The target was General stress protein 26 from Marivita, or possibly one domain of it: MTADMTDTFWNRLSKIRAVMLDAGTGSPVPMAPIARQEDGAIWFITSSDHDTFQASKNGAASDIYLCDSSGHMYGTVKGTLSASDDTDKLDELWTPMAAAWFKNGREDDSVRLMKYTPREAEVWVTDGTVKYLFETIKANVTDDTPDTGDYGVIHF

The starting design was a 65-residue minibinder: SKKRLKRFIKKGIKRVKRALKRIKKSMKNATPKEKSPYGPFWKEMLQDFREFLKELEKLQKAANQ

The two are predicted to dock like this:
Amino acid sequence: MTADMTDTFWNRLSKIRAVMLDAGTGSPVPMAPIARQEDGAIWFITSSDHDTFQASKNGAASDIYLCDSSGHMYGTVKGTLSASDDTDKLDELWTPMAAAWFKNGREDDSVRLMKYTPREAEVWVTDGTVKYLFETIKANVTDDTPDTGDYGVIHF
Amino acid sequence: SKKRLKRFIKKGIKRVKRALKRIKKSMKNATPKEKSPYGPFWKEMLQDFREFLKELEKLQKAANQ
């Protein structure tokens, strides 16, 4: 593959509205990811009283589950979730969409930032739907070495 | 090879079933705060994983022909 699967991961993640984030409790919750390959991080804006934020304050071995039926990416990510006090980054990442979640907008006292640093990901990616991905895999069964489409294990 | 394809399918099915089990448990136990901003996404995420599993099971059936 001439394109790096790592680059593909970051590009596809930027199109995903929500992921399931497990901050080491075995209880994943949906969160809106903000992918920043240049930071080596997936950022999450959350509330100070959210259990996931409380778990992140001292760093947490954390898993992310991805599944997007729009045909972007499926898989799991392993990494570390930590609280961030980087107000410049929070200002950079703040969008009108984030404002819908906080009564007082950007200045809401409960706004908190989390940094997720991925270590490893195992993913399937496609240019189409899940059905298209598996039709591509199925079509390759007639060869001696079937291709699984865009599948990979990424080490960050 | 057909062995590599069968292993890939089996691994995928196992992984998605595990994810579904964990997501369902978390949804049942979620606090009102956790549900409020993400309520629609819980159902969407469950449906997306179910559809992925369904397609893997179809591929498994075809591989066993």

The binder laid two helices across the target's strands, covering nonpolar and aromatic residues such as M20, Y65, C67, Y74 and W124, while the target's R17 and E122 supplied salt bridges. All structures and outcomes here were computed, so experiments might show something different. Each candidate was built from the best design so far, the reference, and compared with it.

The first candidate carried S1N, K11N and M45W, and its predicted grip on the target loosened greatly. Binder M45 had rested against target V19 and M20, whereas S1 and K11 had made little or no contact. Tryptophan may have been too bulky, but the candidate could not be placed reliably, and the cause stayed open.

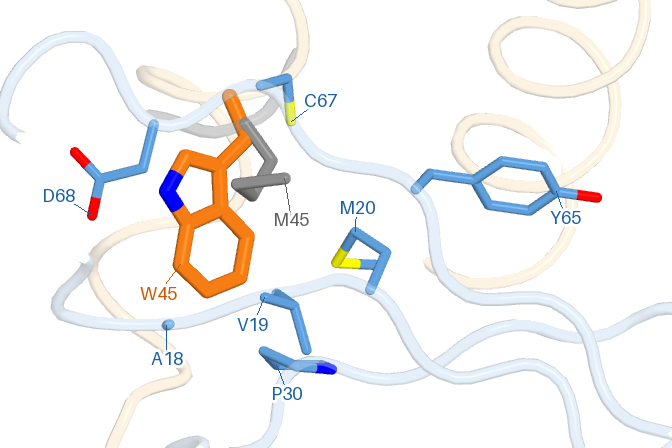
M45W, with the old side chain gray and the new one orange, among target V19, M20 and C67 in blue. In every panel, a dashed line is a polar contact in that particular model; some don't hold up in repeat predictions, and the text doesn't count them.

With I23W, E34W and E55M, the modelled association seemed to deteriorate sharply. The original residues had touched target M20, H50 and the V130/K131/F134 patch, respectively. No dependable arrangement emerged, leaving crowding by tryptophan as only one possible explanation.

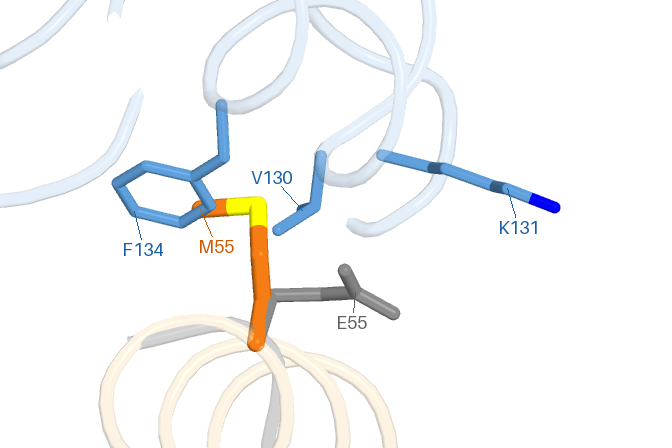
E55M, overlaid on the reference pose, near target V130, K131 and F134.

The binder bearing R22L and L59K was predicted to stick better than the reference, and took its place. Leucine 22 gave up arginine's hydrogen bond to target Y65 but stayed against target P28, a suitably nonpolar partner. Binder position 59 moved from target F134 to T126 as the whole pose shifted. The backbone of binder F8 gained a hydrogen bond to target W124, and binder A19 reached target Y74. The benefit may have come from this reseating, with neither replacement separately credited.

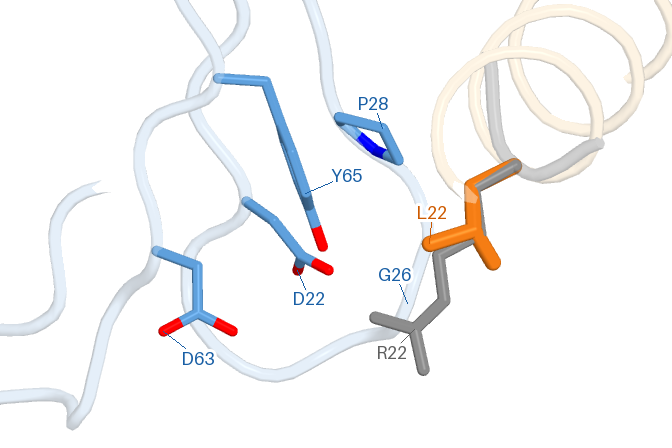
R22L beside target P28 and Y65.

The M45V complex was computed to bind more tightly, and became the reference. Valine kept methionine's contacts with target A18 and M20 while releasing V19, and binder F41 moved from target R17 to P30. A compact nonpolar side chain perhaps let the second helix settle better, which would also fit the earlier tryptophan result.

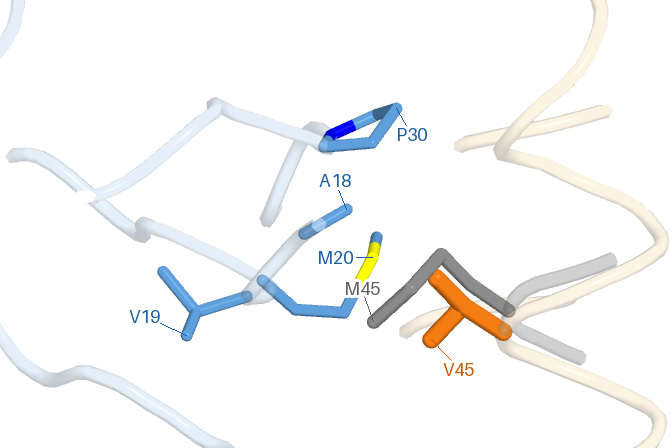
M45V near target A18, V19, M20 and P30.

Following E55H, predicted binding was essentially unaltered. Glutamate had only grazed target G71 and T126, while histidine lay against G71 and H72. The added contact brought no evident benefit, so the reference stood.

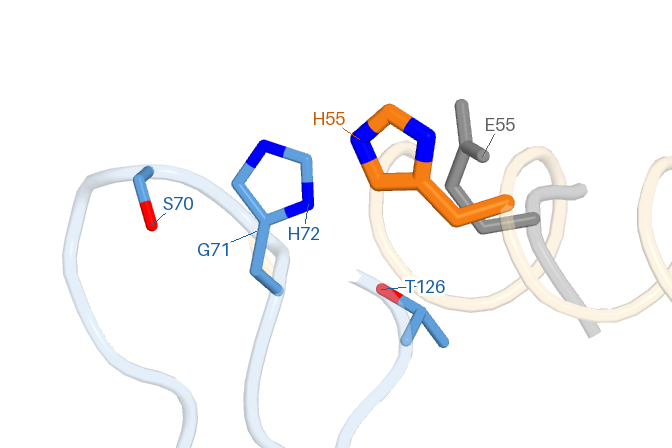
E55H near target G71, H72 and T126.

Together, R50T, E51K and E55H probably made no difference to computed binding, and were not kept. Binder position 50 stayed out of contact. Lysine 51 gained a hydrogen bond to the backbone of target S69, and histidine 55 bonded to target G71 and H72. Such bonds may merely repay the cost of displacing water.

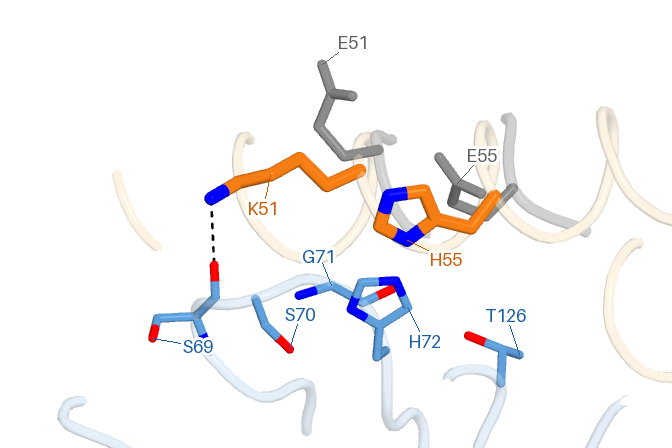
E55H and E51K near target S69, G71 and H72.

The predicted grip of the candidate with F8L, A19S and Y38R tightened, and all three replacements were carried forward. Leucine 8 preserved the backbone hydrogen bond to target W124 and the contact with Y151. Serine 19, small like alanine but bearing a hydroxyl, added a hydrogen bond to target Y74, as did the backbone of binder R15. Arginine 38 largely withdrew, surrendering tyrosine's packing against target P30 and M31 and its bond to the I45 backbone. Better engagement of target Y74 was a plausible cause, though no replacement was tested alone.

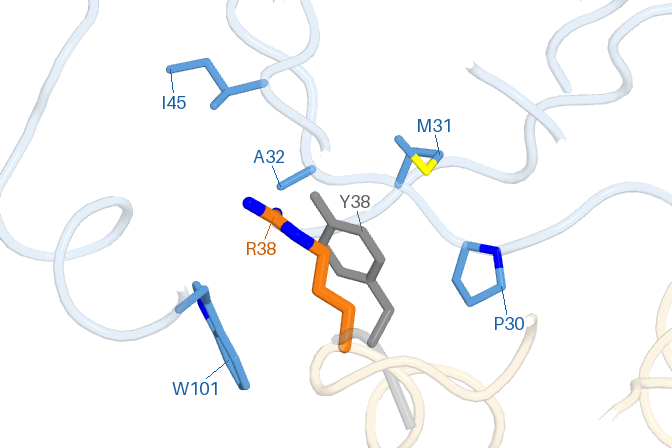
Y38R near target P30, M31, I45 and W101.

With L22F, S26L and E44M, the modelled association seemed to deteriorate severely. Binder L22 and S26 had nestled against target P28, with the serine bonded to its backbone, and binder E44 had paired with target R17. The replacements added bulk and removed polar groups, but without a trustworthy pose their effects could not be traced.

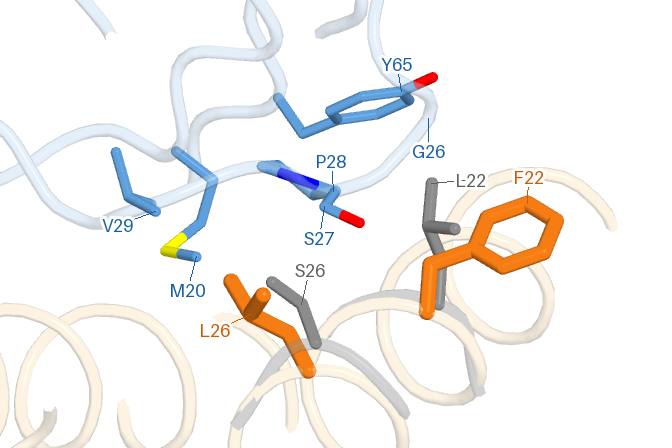
L22F and S26L, overlaid on the reference pose, near target S27, P28 and Y65.

The binder bearing I23S and E51K was expected to stick far worse than the reference. Isoleucine had packed against target M20, which serine scarcely reached, and position 51 made no lasting contact either way. Binder backbone bonds to target W124 and Y74 also vanished, suggesting a disturbance along the first helix.

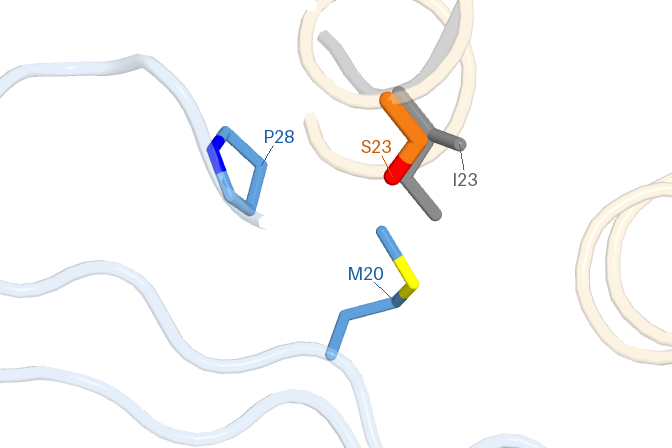
I23S beside target M20 and P28.

The complex with I23S alone was computed to bind far less tightly. Although its pose was uncertain, this candidate showed that the serine sufficed for a large predicted loss. A short polar side chain presumably could not cover target M20 as isoleucine had.

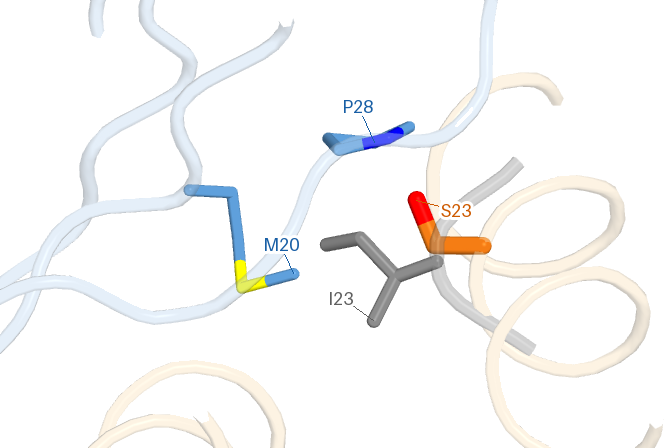
I23S, overlaid on the reference pose, beside target M20 and P28.

Following L8N, R15M and L22Y, predicted binding was greatly reduced. Methionine 15 still touched target Y74 but could not retain arginine's salt bridge to E122, and asparagine 8 lost the backbone bond to target W124. Tyrosine 22 kept leucine's partners. The pose shifted and binder K11 also parted from target E122, so a broken polar network may have been responsible.

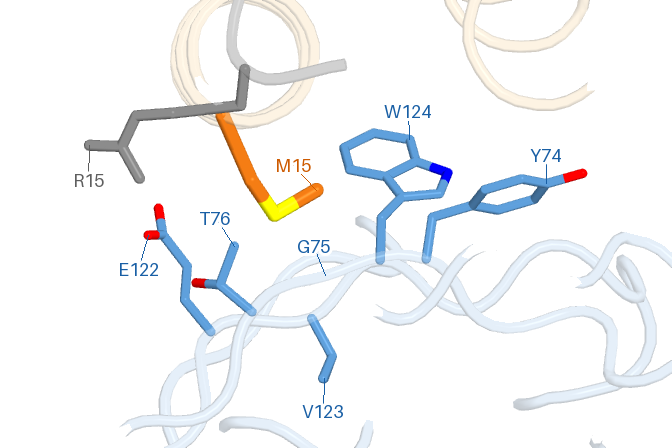
R15M near target Y74, E122 and W124.

E55H, tried on the current reference, probably made no difference to modelled binding. Where glutamate had just brushed target T126, histidine packed against it and hydrogen-bonded to target G71 and H72. The richer contacts did not explain the even result, and glutamate stayed.

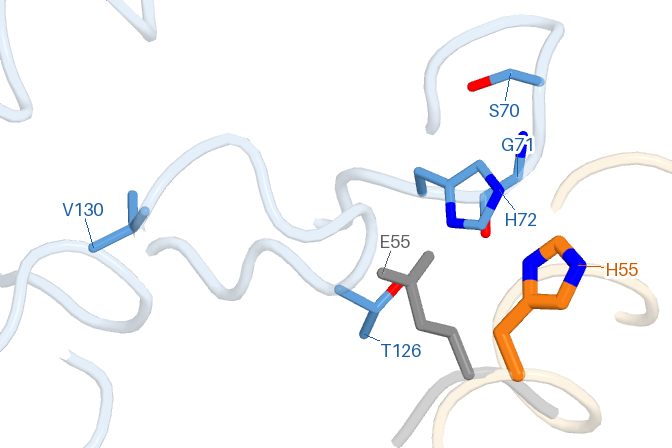
E55H beside target G71, H72 and T126.

The predicted grip of the candidate with S1Y, R15W and R38Y loosened greatly. Tyrosine 1 found new partners in target I137 and K138, and tyrosine 38 met target A32. Tryptophan 15 still lay against target Y74 and W124 but lacked the salt bridge to E122. In the shifted pose, binder L8 and S19 lost their hydrogen bonds. Extra aromatic surface apparently did not compensate.

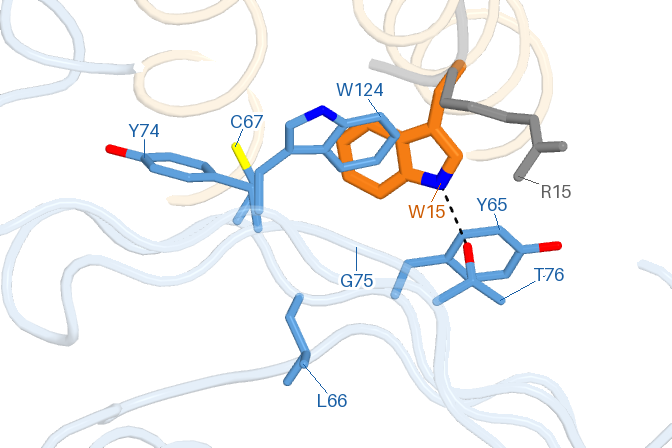
R15W among target Y74, G75, T76 and W124.

With L8I, R15V and S26Y, the computed association seemed to deteriorate markedly. Isoleucine 8 added packing against target W124 and F134, but valine 15 lost target E122 and Y74, and tyrosine 26 left target S27 and P28 for M20 and P30. The pose moved again. Every candidate lacking binder R15 had fared badly, suggesting a need for arginine, although other replacements always accompanied its loss.

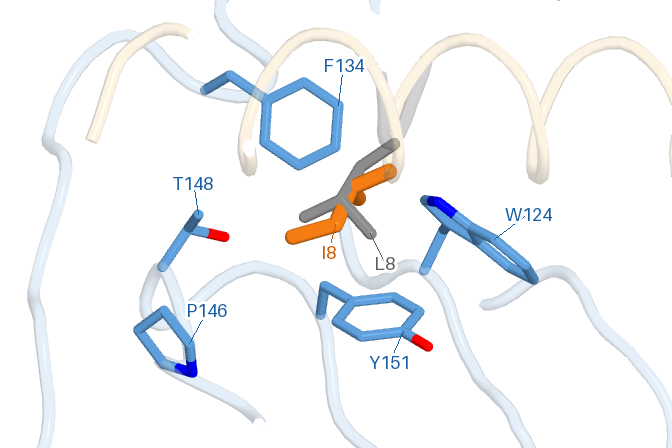
L8I near target W124, F134 and Y151.

The binder bearing K11L was predicted to stick about as well as the reference, which was retained. Leucine stayed against target W124 while forfeiting lysine's salt bridge to E122 and hydrogen bond to Y151. Those links seemed dispensable, perhaps because binder R15 remained to pair with target E122.

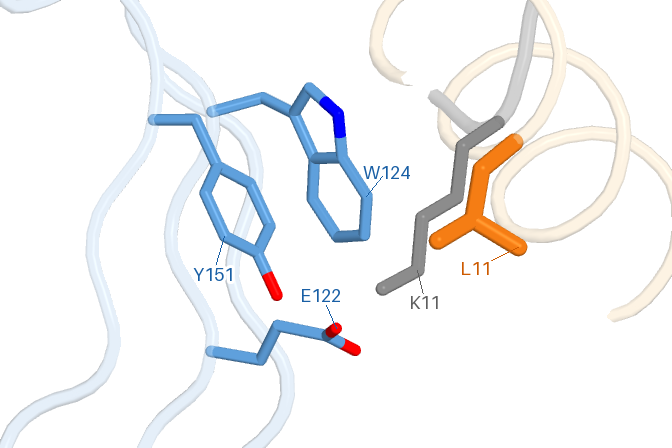
K11L beside target E122, W124 and Y151.

The complex with E34D and R38Q was computed to bind about as tightly as the reference, and neither replacement was adopted. Aspartate 34, like glutamate, left a negative charge near target D51. Glutamine 38 packed against target P30 and M31 where arginine had made little contact, to no apparent advantage.

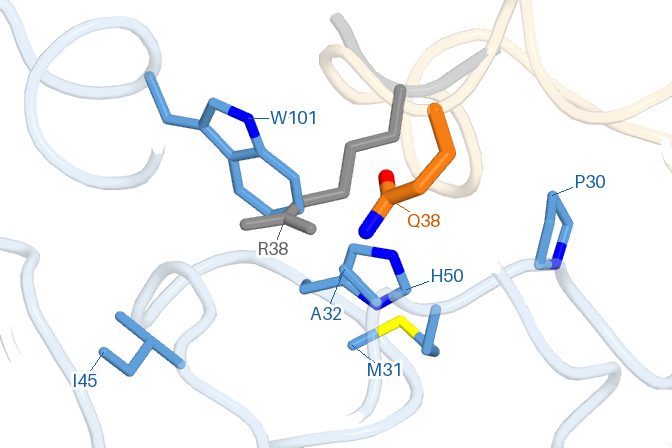
R38Q near target P30, M31 and W101.

Following K11P, F52L and K59R, predicted binding was sharply reduced. Binder F52 had spanned target C67, H72, M73, Y74, W124 and T126, whereas leucine reached only C67 and Y74. Arginine 59 hardly met target T126, lysine's former partner. Proline 11 still touched target W124, but the backbone bond from binder L8 disappeared. Both the missing aromatic ring and proline's tendency to distort helices could have contributed.

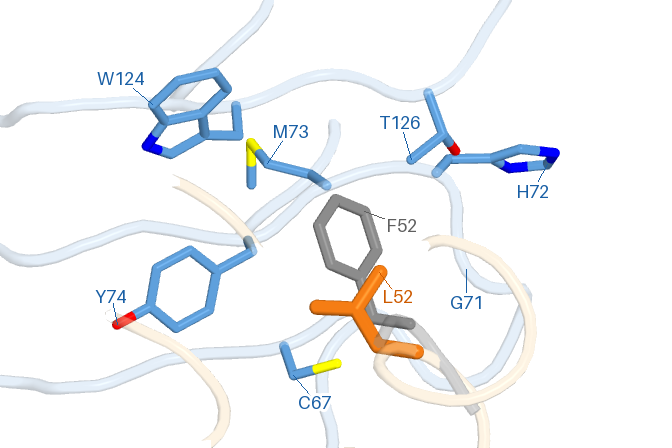
F52L among target C67, H72, Y74 and W124.

The best design overall carried F8L, A19S, R22L, Y38R, M45V and L59K, and was predicted to bind far better than the start: SKKRLKRLIKKGIKRVKRSLKLIKKSMKNATPKEKSPRGPFWKEVLQDFREFLKELEKKQKAANQ

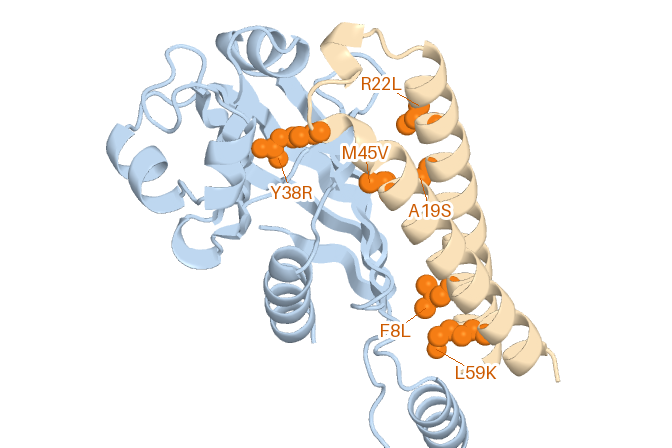
The final complex, with the target pale blue, the binder pale orange and the replaced side chains as orange spheres.

The predictions favored a closely fitted nonpolar face over target M20. The clearest evidence was for isoleucine over serine at binder position 23 and compact valine over methionine at 45. The binder's aromatic F41, W42, F49 and F52 extended that face, though their individual worth was not isolated. The favored polar arrangement, inferred from combined replacements, had binder R15 pairing with target E122, small hydroxyl-bearing residues at 19 and 26 bonding to target Y74 and the P28 backbone, and the backbone of binder L8 bonding to target W124. Binder L22 rested on target P28 and Y65, and binder E44 paired with target R17.

Binder positions 11, 34, 38, 50, 51 and 55 tolerated some change, but added contacts there brought no predicted gain. The predictions argued against a small polar residue at binder position 23 and, less directly, against removing R15, shrinking F52, putting proline in the first helix, or placing large aromatic side chains at 22, 23, 26 or 45.